A tyrosine is the landmark of this site on the DUF3846 domain-containing protein from Anaerotruncus colihominis. It sits on a strand, with phenylalanines and several acidic residues in the surface around it. The binder was a 64-residue minibinder. All structures and effects described here came from prediction, not measurement, and may not reflect real binding.

Target sequence: MKMRILKVEPGQAPYVKDIPNTLESIQEEVGGGFFEQLYVGNGIILCCNDEGKLNGMEPNRRFDNDIIFGPFFLVGDSGFGDFISLTDKQLARGMEAFVALGQSTGN

Starting binder: MRLRAFIRAEYVERLKKFLEENGVEVISVNYFENRGRERASIIVEAKDEELLQKVFRFIRRNLK

The binder's first strand started out against the target's Phe35, Gln37 and the loop around Phe80. Its second helix ran from the target's tyrosine, Tyr39, to the acidic Glu36 and Asp66, while its second and third strands reached Leu23, Gln27 and Phe34. Each step mutated the reference, meaning the best design up to that point.

## Step 1: Phe6Thr + Arg61Ile

Phe6Thr + Arg61Ile was predicted to make the binder less sticky toward the target. The binder's Phe6, on the first strand, had rested on target Phe35 and made a backbone hydrogen bond to Gln37. Helical Arg61 had only grazed target Asp64. The variant could not be placed reliably. Losing the aromatic ring seemed the likelier cause, though the mutations were not separated.

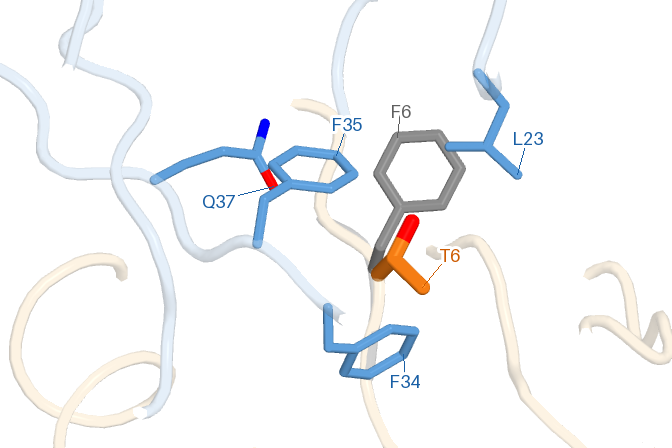
Phe6Thr laid onto the earlier pose near Leu23, Phe34, Phe35 and Gln37, with the old side chain gray, the new one orange and target residues blue. Each close-up shows one of several predicted models, with close polar atoms joined by dashes; only those that persist from model to model count as bonds in the text.

## Step 2: Phe32His

The binder bearing Phe32His was expected to stick about as well as the reference, which stayed in place. Phe32, on the second strand, had leaned on target Leu23, whereas the more polar histidine found no lasting partner. The binder's Asn34 and Arg35 picked up packing on target Phe34, perhaps offsetting the loss.

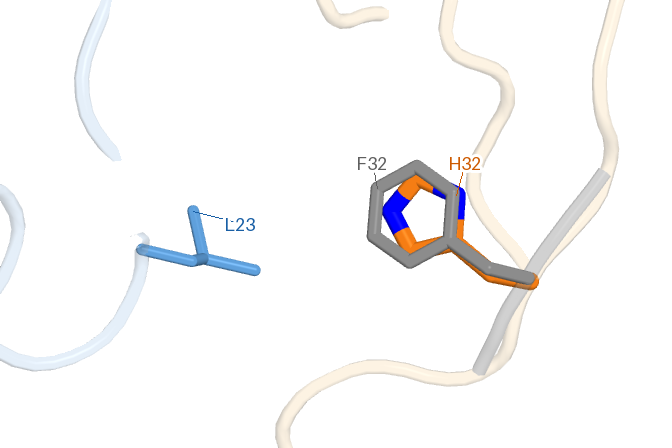
Phe32His beside target Leu23.

## Step 3: Arg2Lys + Phe6His

Arg2Lys + Phe6His appeared strongly unfavorable to predicted binding. The binder's Arg2 had lain against target Phe80, and Phe6 against Phe35; with both changed, no dependable pose emerged. Lysine lacks arginine's flat guanidinium group, and histidine is smaller and more polar than phenylalanine, so either could have weakened the first strand's packing.

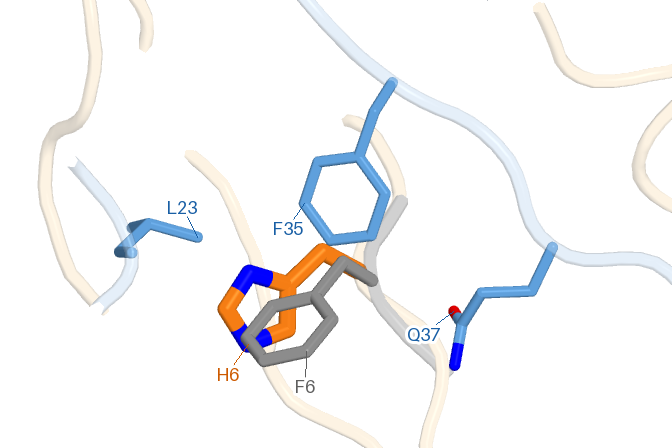
Phe6His laid onto the earlier pose near target Leu23, Phe35 and Gln37.

## Step 4: Ala5Val

Ala5Val left the modelled binder about as sticky as before and was not kept. On the first strand, valine merely brushed target Gln37, just as alanine had. The binder's Phe56 gained packing on target Tyr39, while Arg4 lost its salt bridge to target Asp82.

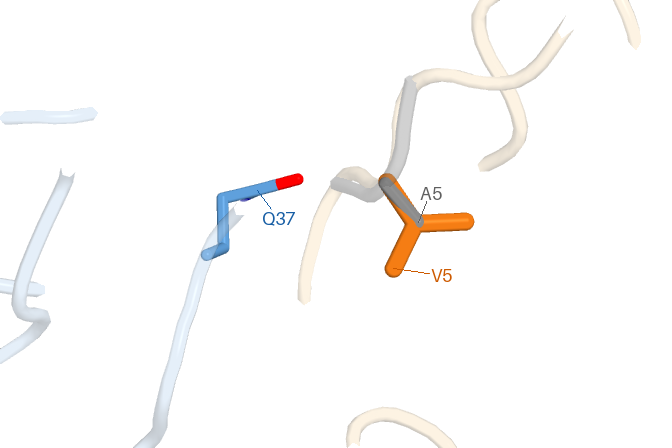
Ala5Val next to target Gln37.

## Step 5: Ala5Ser + Glu49His

With Ala5Ser + Glu49His, the binder was predicted to hold on about as well as the reference, so neither was adopted. Serine hardly reached target Gln37. On the second helix, histidine preserved Glu49's hydrogen bond and packing with target Tyr39 but gave up its contacts with Gly41 and Asn42. That suggested a negative charge was not essential there.

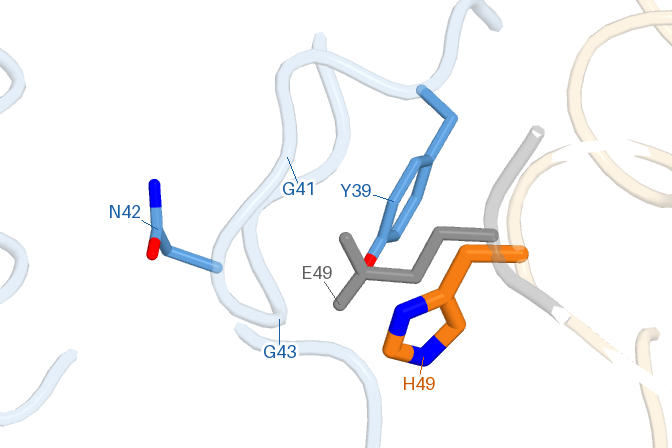
Glu49His near target Tyr39, Gly41 and Asn42.

## Step 6: Ala5Val + Leu52Phe + Arg60Met

Ala5Val + Leu52Phe + Arg60Met looked very damaging to computed binding. No convincing complex formed, and since Ala5Val alone had been neutral, suspicion fell on the helix mutations. The binder's Arg60 had formed salt bridges with target Glu36 and Asp66, which methionine cannot do. Phenylalanine might also have been too bulky where Leu52 had met target Tyr39.

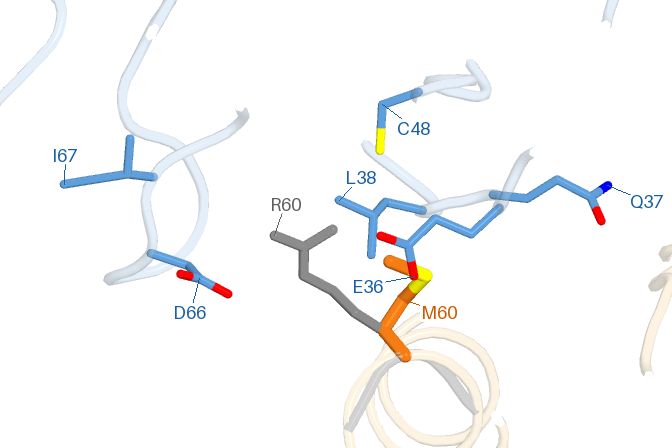
Arg60Met laid onto the earlier pose near target Glu36, Leu38, Asp66 and Ile67.

## Step 7: Leu3Glu + Ala5Phe + Gln53Lys

Leu3Glu + Ala5Phe + Gln53Lys made the binder stickier in the prediction, and this variant became the reference. On the first strand, Leu3 had packed on target Tyr39, Ile45 and Asp77. Glutamate dropped those contacts and put like charge near Asp77, hardly an obvious benefit, while Phe5 only skimmed target Gln37.

On the helix, Lys53 traded glutamine's hydrogen bond to the Tyr39 backbone for packing against that residue. The binder's Phe56 also spread onto target Leu38, Tyr39 and Ile45. Better helix packing may have outweighed the repulsion, but no single mutation could be credited.

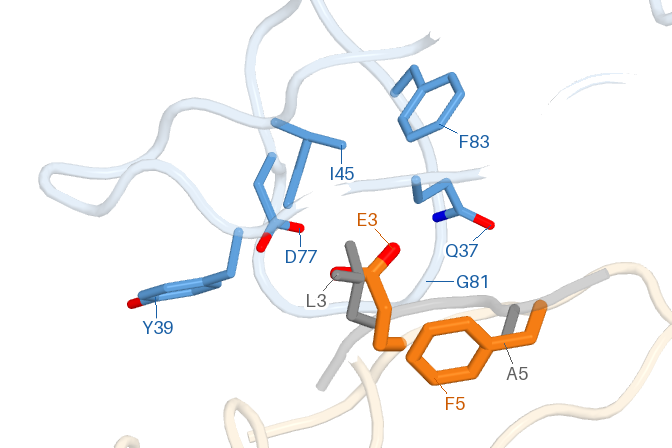
Leu3Glu and Ala5Phe near target Gln37, Tyr39, Ile45 and Asp77.

## Step 8: Arg39Met

The binder carrying Arg39Met was predicted to stick better than the reference and replaced it. Both side chains packed on target Phe34 from the third strand, but methionine offered a flexible, uncharged surface well suited to an aromatic ring. The binder's Arg37 also joined in on Phe34 and formed a salt bridge with target Asp50, although Arg8 lost one with target Glu51. The gain may have come partly from this rearrangement.

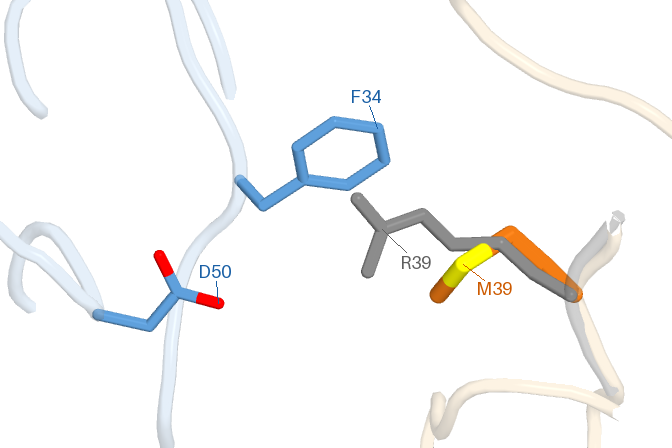
Arg39Met near target Phe34 and Asp50.

## Step 9: Asn34Arg + Glu49Gln

Asn34Arg + Glu49Gln seemed highly unfavorable to modelled binding. The binder's Asn34, on the second strand, had hydrogen-bonded to target Gln27, and Glu49 to target Tyr39. The variant had no trustworthy pose. Glutamine keeps glutamate's size and can still hydrogen-bond, so the long, charged arginine was the stronger suspect.

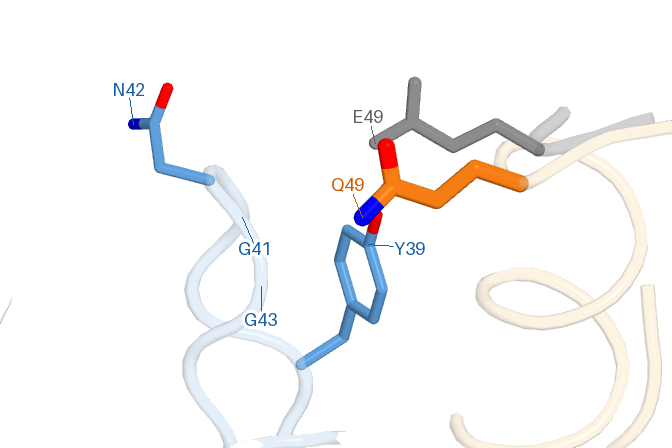
Glu49Gln laid onto the earlier pose near target Tyr39, Gly41 and Asn42.

## Step 10: Phe6Tyr

Phe6Tyr rendered the binder stickier by prediction and was carried forward. By then the binder's Phe6 packed on both Leu23 and Phe35 of the target, and tyrosine did the same. No new hydrogen bond appeared, so the contacts did not explain the gain. Together with the threonine and histidine variants, it suggested a preference for a six-membered aromatic ring.

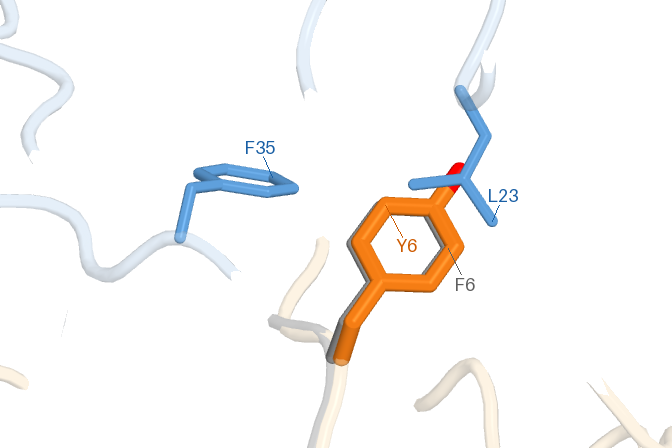
Phe6Tyr against target Leu23 and Phe35.

## Step 11: Met1Ser + Arg2Asp

The binder with Met1Ser + Arg2Asp was expected to stick far worse than the reference, and its placement became uncertain. Met1 had scarcely met target Gly79. Arg2, however, had paired its backbone with target Gly79 and Gly81 while packing on Phe80. A short aspartate would cover that ring poorly and add negative charge by an acidic loop, a plausible but unisolated cause.

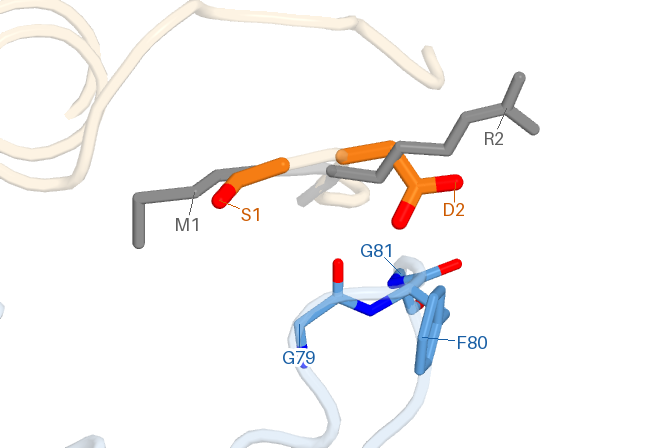
Met1Ser and Arg2Asp laid onto the earlier pose beside target Gly79, Phe80 and Gly81.

## Step 12: Glu25Lys + Leu52Thr

Glu25Lys + Leu52Thr appeared favorable to predicted binding, giving a new reference. The binder's Leu52 had by then lost steady contact with the target, and the smaller threonine restored packing on Tyr39. Position 25, on the second strand, had no stable target partner before or after. Its charge reversal could still have helped at a distance against this acidic site, so the credit remained unassigned.

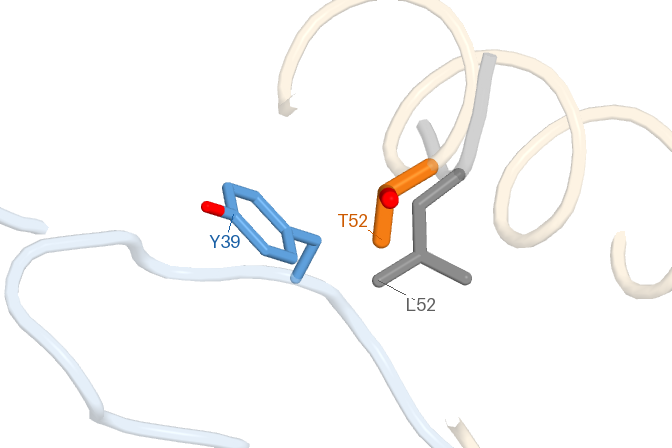
Leu52Thr against target Tyr39.

## Step 13: Arg60Tyr

Arg60Tyr made the modelled binder much less sticky. Tyrosine still packed on target Glu36 and Leu38 and hydrogen-bonded to Asp66, but the salt bridges to Glu36 and Asp66 were gone. The binder's Thr52 also came off target Tyr39. Packing and hydrogen bonding apparently could not replace positive charge here, consistent with the earlier methionine variant.

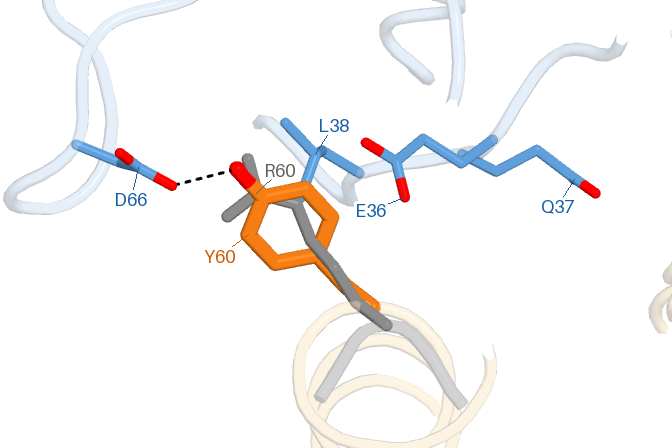
Arg60Tyr near target Glu36, Leu38 and Asp66.

## Step 14: Phe5Tyr + Arg37Ser + Thr52Phe

The binder bearing Phe5Tyr + Arg37Ser + Thr52Phe was predicted to hold on far worse than the reference. In the reference, Phe5 had settled onto target Gln37, Arg37 engaged target Phe34 and Asp50, and Thr52 touched Tyr39. The variant yielded no credible pose. Serine has neither arginine's reach nor its charge, and phenylalanine at 52 had again accompanied a large loss, but the causes could not be separated.

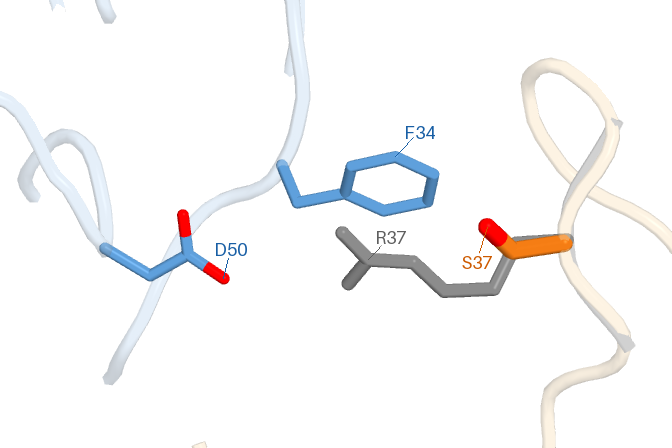
Arg37Ser laid onto the earlier pose near target Phe34 and Asp50.

## Step 15: Asn34Arg

Asn34Arg on its own seemed severely unfavorable to computed binding. The binder's asparagine had hydrogen-bonded to target Gln27, and arginine left the complex without a reliable arrangement. The spot probably needed a compact polar side chain. This mutation could have accounted for step 9 by itself, leaving Glu49Gln unjudged.

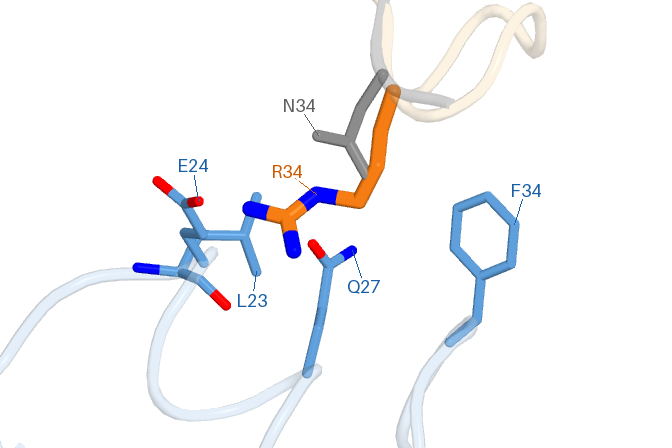
Asn34Arg laid onto the earlier pose near target Leu23, Glu24, Gln27 and Phe34.

## Step 16: Glu49Ile + Lys53Tyr

Glu49Ile + Lys53Tyr sharply reduced the binder's predicted stickiness, and no clear pose remained. Both original helix residues had packed on target Tyr39. Isoleucine could not supply the hydrogen bond that glutamate and histidine had made, and a rigid tyrosine may have fitted less easily than lysine. Either could have been responsible.

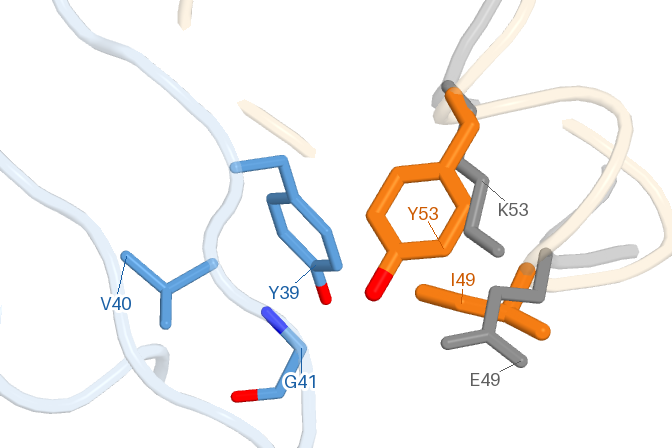
Glu49Ile and Lys53Tyr laid onto the earlier pose near target Tyr39, Val40 and Gly41.

## Step 17: Thr52Asp

The binder with Thr52Asp was expected to stick much worse than the reference. Aspartate lost threonine's packing on target Tyr39. Elsewhere, the binder's Phe56 left target Leu38, Arg60 stopped packing on Glu36, and Arg4 lost its hydrogen bond to Gly81. A carboxylate is costly to bury against a ring, and it may have unsettled the wider interface.

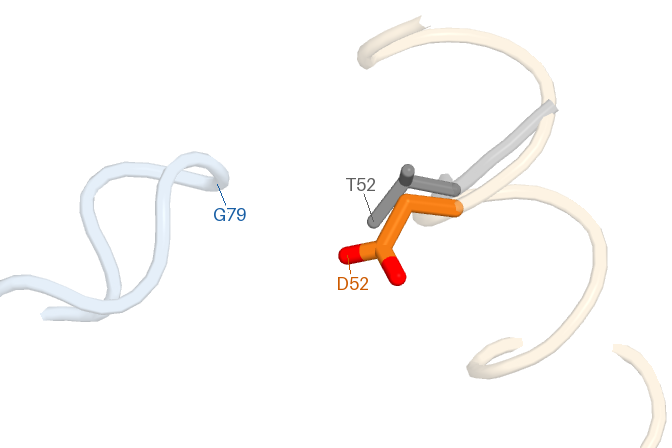
Thr52Asp, with the old binder laid onto the new pose and target Gly79 drawn.

## Step 18: Glu3Ala + Met39Arg + Lys53Gln

Glu3Ala + Met39Arg + Lys53Gln looked strongly unfavorable to predicted binding. Alanine removed the like charge near target Asp77 but made only glancing contact with Gly81. The binder's Arg39 still packed on target Phe34, and Gln53 on Tyr39, so the contacts did not account for so large a drop. Undoing the helpful methionine of step 8 probably contributed.

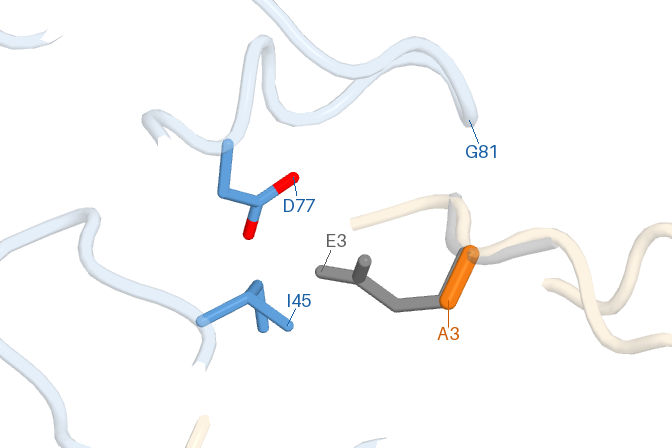
Glu3Ala near target Ile45, Asp77 and Gly81.

## The resulting design

The best design was the reference from step 12, carrying Leu3Glu + Ala5Phe + Phe6Tyr + Glu25Lys + Arg39Met + Leu52Thr + Gln53Lys. It was predicted to bind far better than the start, with a confidently modelled interface.

Final binder: MRERFYIRAEYVERLKKFLEENGVKVISVNYFENRGREMASIIVEAKDEELTKKVFRFIRRNLK

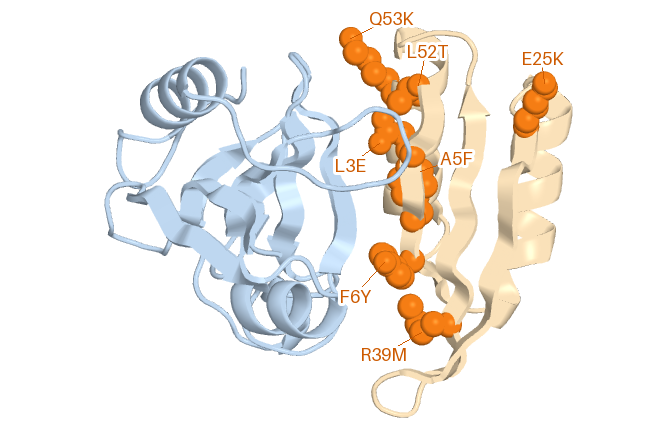
The final complex, with the target pale blue, the binder pale orange and side chains that differ from the start as orange spheres.

## What this target wants

The predictions favored positive charge at binder position 60, facing target Glu36 and Asp66, along with tyrosine at 6 against Leu23 and Phe35. They preferred methionine at 39 on target Phe34 and a compact asparagine at 34 by Gln27. Arg2 on target Phe80 and Arg37 by Asp50 looked worth keeping, though neither was mutated alone.

Around target Tyr39, the favored binder helix offered a hydrogen-bonding side chain at 49, a small uncharged threonine at 52, lysine at 53 and phenylalanine at 56. Binder positions 5 and 32 were more forgiving.

The clearest things to avoid, by these predictions, were arginine at 34, aspartate at 52 and loss of charge at 60. Phenylalanine at 52 and smaller polar residues at 6 were also suspect, but only on evidence from combined mutations.